The target is large ribosomal subunit protein uL13 from the Parcubacteria group.

Target sequence: MKNETKKEVIRIDAKNKTLGRLATEIALVLQGKNRPDYAPNKEPNNVVIISNAKRMKITGNKMEDKTYFRHSGYIGNDKHIPMSKIFEKNPGDILRYAVNGMLPKNRLRAKHMKRLKFD

Starting nanobody, numbered sequentially along the chain: DVQLQASGGGSVQAGGSLRLSCVASQNISSFYDMGWYRQVPGSQRERVALIRDYMWAYAGSVEGRFTISRDNAKNSIYLQMNNLKPEDSAVYYCRAESDGVYWGQGTQVTVSS

Computed backbone of the complex, before any changes:
Amino acid sequence: MKNETKKEVIRIDAKNKTLGRLATEIALVLQGKNRPDYAPNKEPNNVVIISNAKRMKITGNKMEDKTYFRHSGYIGNDKHIPMSKIFEKNPGDILRYAVNGMLPKNRLRAKHMKRLKFD
Amino acid sequence: DVQLQASGGGSVQAGGSLRLSCVASQNISSFYDMGWYRQVPGSQRERVALIRDYMWAYAGSVEGRFTISRDNAKNSIYLQMNNLKPEDSAVYYCRAESDGVYWGQGTQVTVSS
Repeated sequence: MKNETKKEVIRIDAKNKTLGRLATEIALVLQGKNRPDYAPNKEPNNVVIISNAKRMKITGNKMEDKTYFRHSGYIGNDKHIPMSKIFEKNPGDILRYAVNGMLPKNRLRAKHMKRLKFD
Repeated sequence: DVQLQASGGGSVQAGGSLRLSCVASQNISSFYDMGWYRQVPGSQRERVALIRDYMWAYAGSVEGRFTISRDNAKNSIYLQMNNLKPEDSAVYYCRAESDGVYWGQGTQVTVSS
């Protein structure tokens, strides 16, 4: 008997969409909260693929002003990495950070994040 | 009252293509989402494809073979079905959601090996 179910593929186009709006929707879809069979203890059977992350809309002065903390390992030399630097190298990481922060802090969070992919 | 008219079904050989159409009685931009479902006798309807503003969802069994699209000027959505397989044989239904859920009549797709 075949018990395997292929994962549903959900594609989201990030072009001209704001970071906050994207992260909220991605977090809901990764949790399966928009489906009638949602269960808080159950990993959804889907994969979420984001396209055009480099074209997402960053509002205000966030590109220049928002920073991400990185501990350097040197006393007094902690680093704040501007969003623009991360965006240049891997714009998907901006979305990953935002989505991770919106997901409930439980054992499923890491599993949800593994299903988030970028084209 | 919202009415959805699905069409474009038929019989094809495996590997063939079909394009389903769904015409709505109102402007499709008023719907939160629209999609295609299919059903074989004795089973529940399953979602095949969904389209929203900037999101597309596909069942894993059809991903890469089927493409949902919309044409606001014609108040229509479409399902382009390529590389059809016998297991794709089903009655296909168009679905729209706004303040309620609306279904079209089914259109039969039959794929011969």

All structures here are computed, and every effect on binding is a prediction drawn from a modelled interface rather than a measurement.

The A57->W variant, in the binder's CDR2, was compared with the starting design, and its predicted binding was judged far worse. Alanine had rested against target I10, whereas with tryptophan the complex could not be modelled reliably. The large, rigid ring probably did not fit in that space.

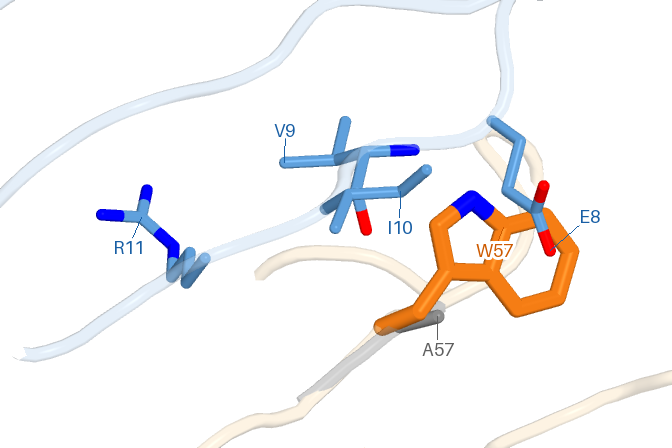
A57->W laid onto the earlier pose beside target E8, V9, I10 and R11, with the old side chain gray, the new one orange and target residues blue. Dashes in these pictures mark polar contacts in a single prediction; the discussion ignores those that don't recur across predictions.

I28->T against the current lead, still the starting design, was a tie in predicted binding. Neither side chain at this CDR1 position made steady contact with the target, which likely explains why the added polarity mattered little.

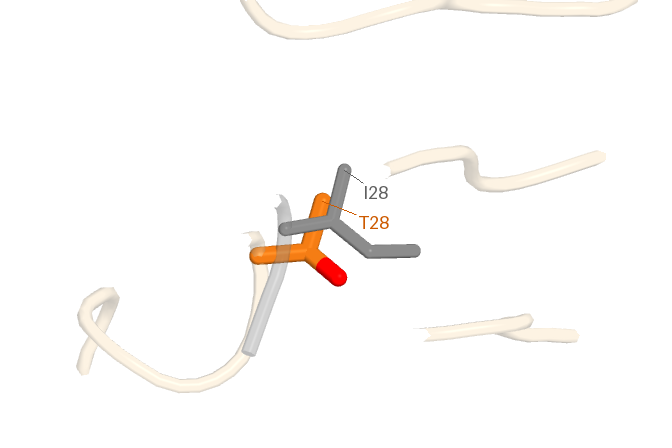
I28->T, with no target residue near enough to draw.

With D53->N in CDR2, modelled binding was essentially unaffected. The aspartate had formed a salt bridge with target K17, and the neutral asparagine had no consistent partner. That charge pair therefore appeared dispensable.

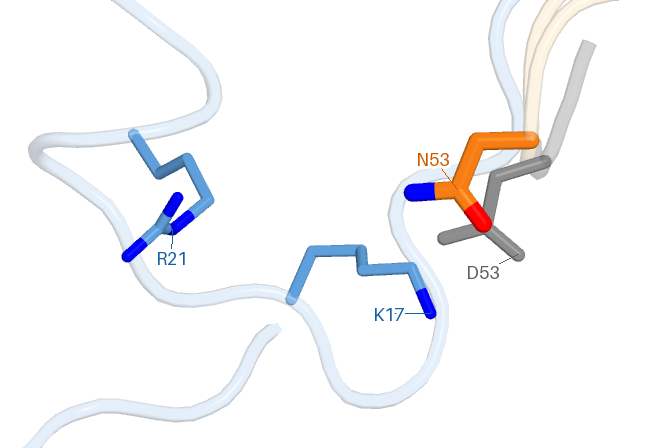
D53->N with target K17 and R21.

The W56->F variant, also in CDR2, was predicted to be a worse binder than the current lead. Tryptophan had made a backbone hydrogen bond with target R11 and lain against R11 and D13. Phenylalanine kept the bond but lost the packing, and a new salt bridge from binder D53 to target R21 did not make up the difference. The broader indole ring probably covered a surface that the smaller ring could not.

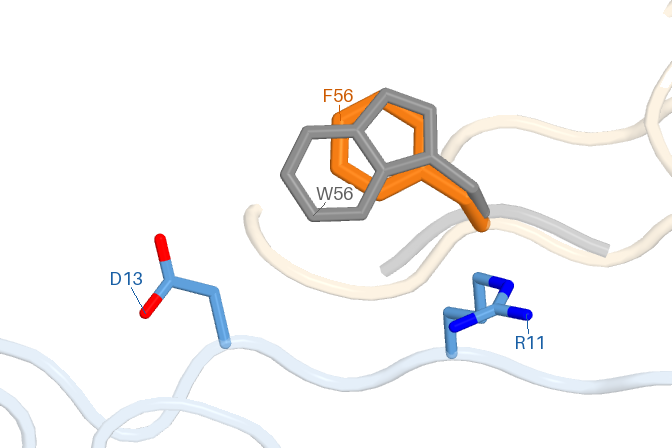
W56->F with target R11 and D13.

S29->L was expected to bind on a par with the current lead. This CDR1 position had no lasting target contact as serine or as leucine, so the extra hydrophobic surface apparently had nothing to bury itself against.

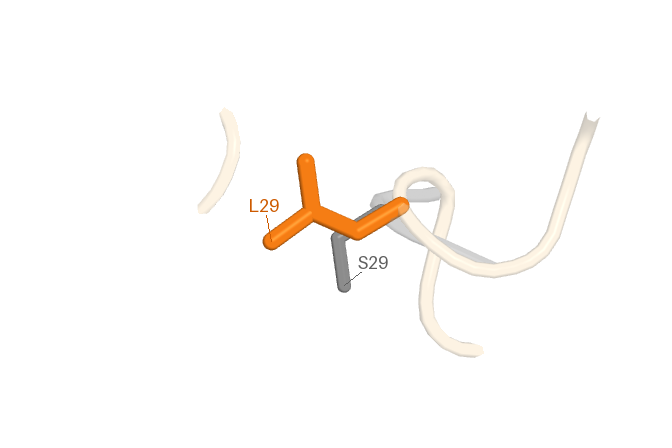
S29->L, with no target residue close enough to be shown.

For the Y54->F variant in CDR2, predicted binding was judged equivalent. Tyrosine had nestled among target I12, K17, L22 and E25, with a backbone hydrogen bond to D13 and another hydrogen bond to E25. Phenylalanine lost the bond to E25 but kept the rest and also touched R21. The ring seemed to matter more than its hydroxyl.

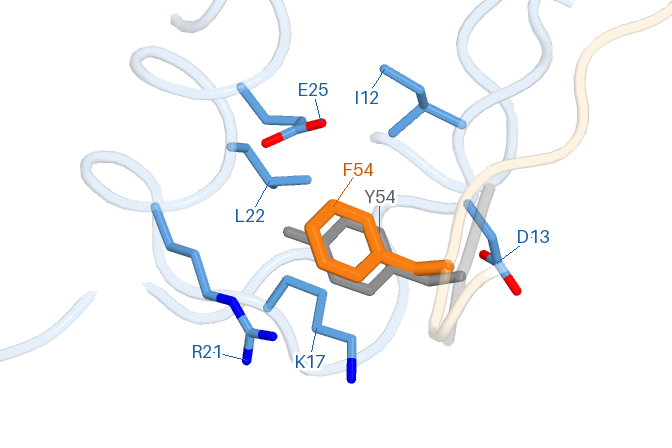
Y54->F with target I12, D13, K17, R21, L22 and E25.

Y54->W against the current lead left the predicted advantage with the lead. Tryptophan retained the backbone bond to target D13 and lay against K17, R21 and E25, but it lost I12 and L22. Both tyrosine and phenylalanine had reached those two hydrophobic residues, suggesting that the site accommodated a single ring better than a fused pair.

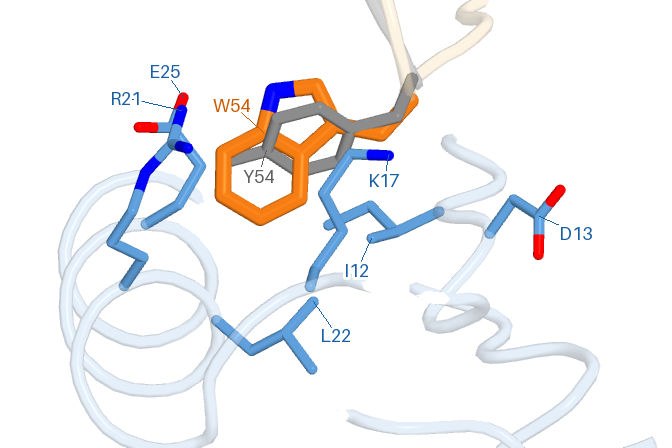
Y54->W with target I12, D13, K17, R21, L22 and E25.

With M55->I in CDR2, modelled binding was enhanced. Methionine had packed against target I10 and I12, while isoleucine contacted I12 and E25, and the salt bridge from binder D53 to target K17 disappeared. The contacts alone did not explain the gain, though a compact, branched hydrophobic side chain may have settled against I12 more firmly than flexible methionine. This variant became the current lead.

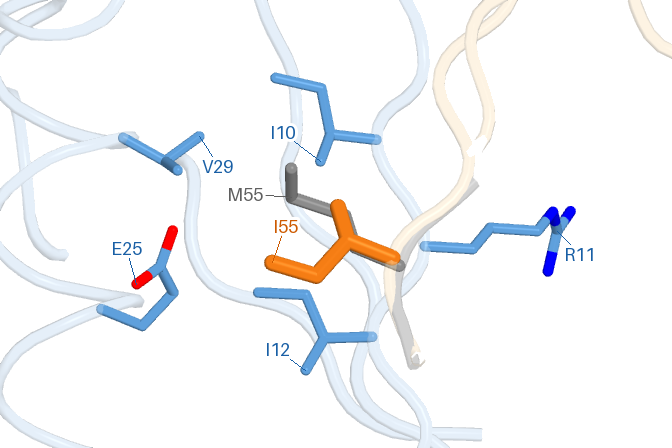
M55->I with target I10, R11, I12, E25 and V29.

The A57->I variant was predicted to be a better binder than the current lead. In that lead, alanine only grazed target E8, V9 and I10, whereas isoleucine packed against E8 and I10. It plausibly filled a gap that alanine left open, without the bulk that had counted against tryptophan. The substitution was kept, giving a lead with M55->I/A57->I.

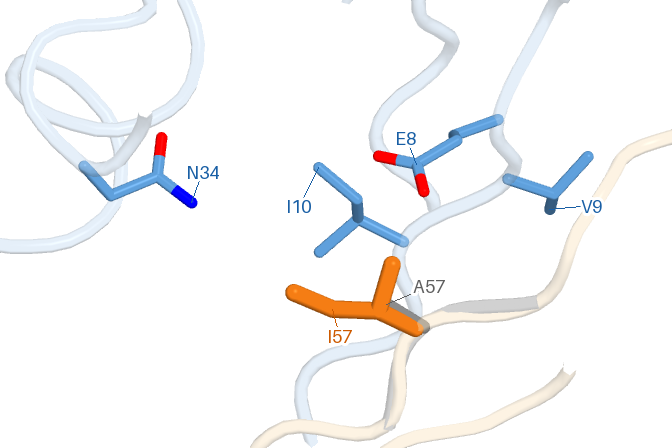
A57->I with target E8, V9, I10 and N34.

I55->R was expected to bind far more weakly than the current lead. Where isoleucine had touched target I12 and E25, arginine reached I10, I12, E25 and V29 and formed a salt bridge with E25. Binder Y54 also gained packing and a hydrogen bond with E25, but binder R52 lost its own salt bridge to that residue. The new arginine seemed to displace an existing partner while bringing charge into a largely hydrophobic patch, a cost that the added contacts did not repay.

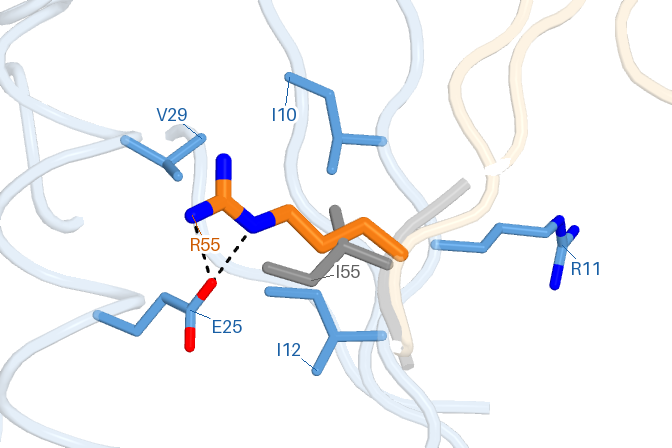
I55->R with target I10, R11, I12, E25 and V29.

When the I55->Q variant was set against the current lead, its predicted binding was judged far worse. Isoleucine's contacts with target I12 and E25 gave way to a complex with no dependable placement. Glutamine is uncharged and close to methionine in size, so polarity was the likely problem.

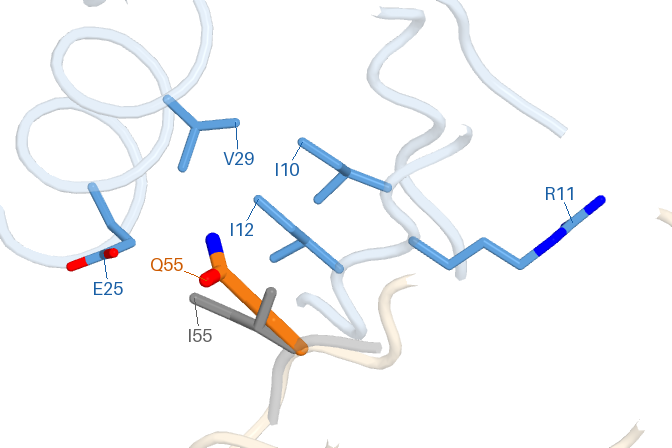
I55->Q superimposed on the earlier pose, with target I10, R11, I12, E25 and V29.

A59->E, in CDR2, came out level with the current lead in predicted binding. Alanine had only brushed target K7 and E8, and glutamate added a similarly faint contact with K6. It formed no salt bridge with either lysine, so the position appeared peripheral.

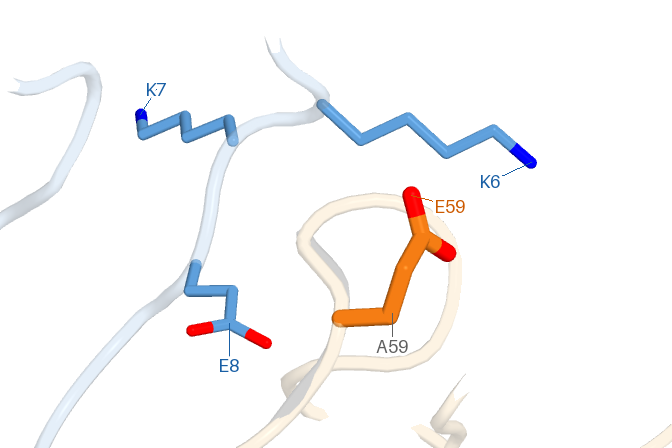
A59->E with target K6, K7 and E8.

With W56->E, modelled binding was diminished. The backbone hydrogen bond to target R11 survived, but the packing against R11 and D13 was lost, as it had been with phenylalanine. Glutamate made no salt bridge with R11 in return. Both results pointed to tryptophan's broad face as the useful feature.

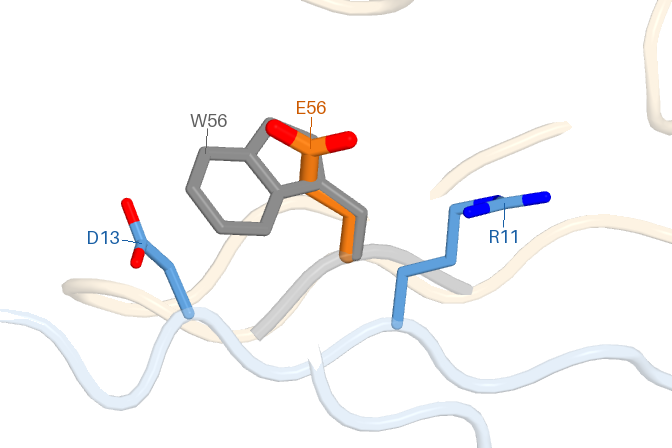
W56->E with target R11 and D13.

The I55->N variant was predicted to be a far worse binder than the current lead. Isoleucine had sat against target I12 and E25, but asparagine yielded no trustworthy model of the complex. Together with arginine and glutamine, it suggested that polar side chains were unwelcome here whatever their length.

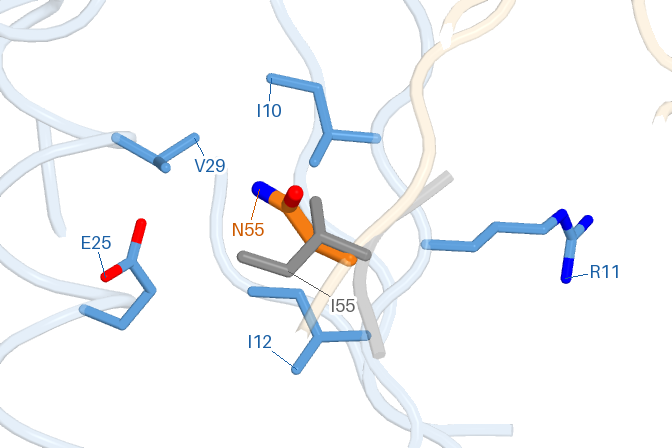
I55->N overlaid on the earlier pose, with target I10, R11, I12, E25 and V29.

Y58->D, in CDR2, was expected to bind much more loosely than the current lead. Tyrosine's notable contact had been a backbone hydrogen bond with target V9, and with aspartate the binder found no convincing position on the target. Aspartate could in principle make the same bond, so the contacts did not account for the loss. It may have disfavored the extended backbone needed for pairing, or been repelled by nearby target E8.

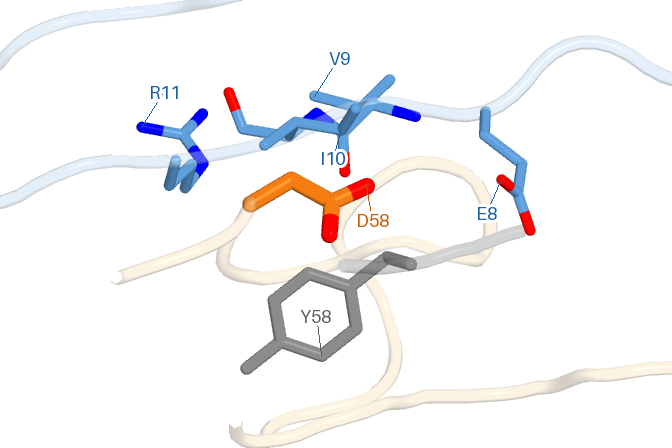
Y58->D placed on the earlier pose, with target E8, V9, I10 and R11.

For the I57->V variant, predicted binding was judged equivalent to the current lead's. Valine packed against target E8 and I10 just as isoleucine had, suggesting that either branched side chain filled the space adequately. The lead kept its isoleucine.

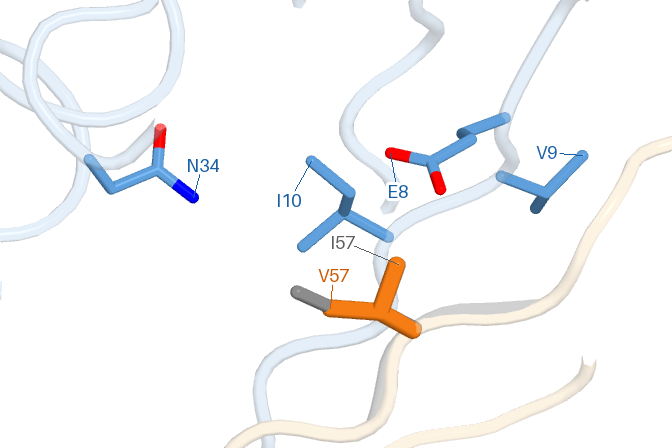
I57->V with target E8, V9, I10 and N34.

The best design overall carried M55->I/A57->I. It was predicted to bind far better than the starting nanobody, and its interface was modelled with confidence.

Final sequence: DVQLQASGGGSVQAGGSLRLSCVASQNISSFYDMGWYRQVPGSQRERVALIRDYIWIYAGSVEGRFTISRDNAKNSIYLQMNNLKPEDSAVYYCRAESDGVYWGQGTQVTVSS

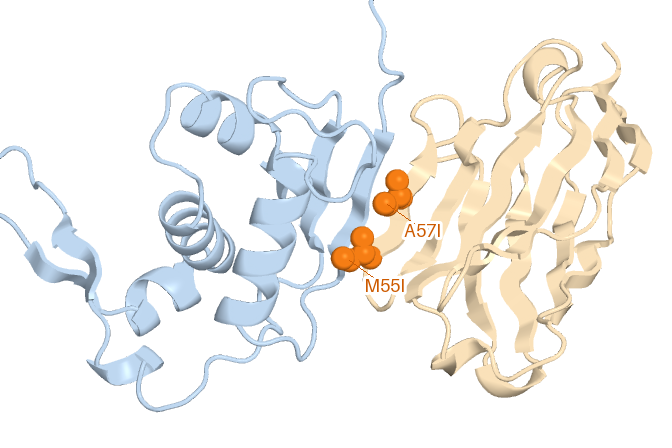
The whole final complex, with the target pale blue, the binder pale orange and the M55->I/A57->I side chains as orange spheres.

For this target, the predictions favor a binder whose CDR2 runs alongside the target's strand from E8 to D13. Backbone hydrogen bonds joined binder Y54, W56 and Y58 to target D13, R11 and V9, and framework G60 continued the pairing with target K7. Along that stretch, the preferred binder side chains were tyrosine or phenylalanine at 54, reaching target I12 and L22, and isoleucine at 55, against I12 and E25. Tryptophan was favored at 56, covering target R11 and D13, and isoleucine or valine at 57, against E8 and I10. Tyrosine is the safer choice at 58, although only one alternative was tried.

Salt bridges surrounded this core in the final model, linking binder E46, R47, R52, D53 and E63 to target K6, E8, E25, R21 and R11, respectively. Of these binder residues only D53 was substituted, and its charge appeared optional in the starting design. Binder R47 also lay near the like-charged target R35, a pairing left unexplored. The substitutions at binder positions 28, 29 and 59 made little predicted difference.

The predictions argue most strongly against polar or charged side chains at binder position 55, tryptophan at 57 and aspartate at 58. They also disfavor enlarging the ring at 54 and giving up the tryptophan at 56.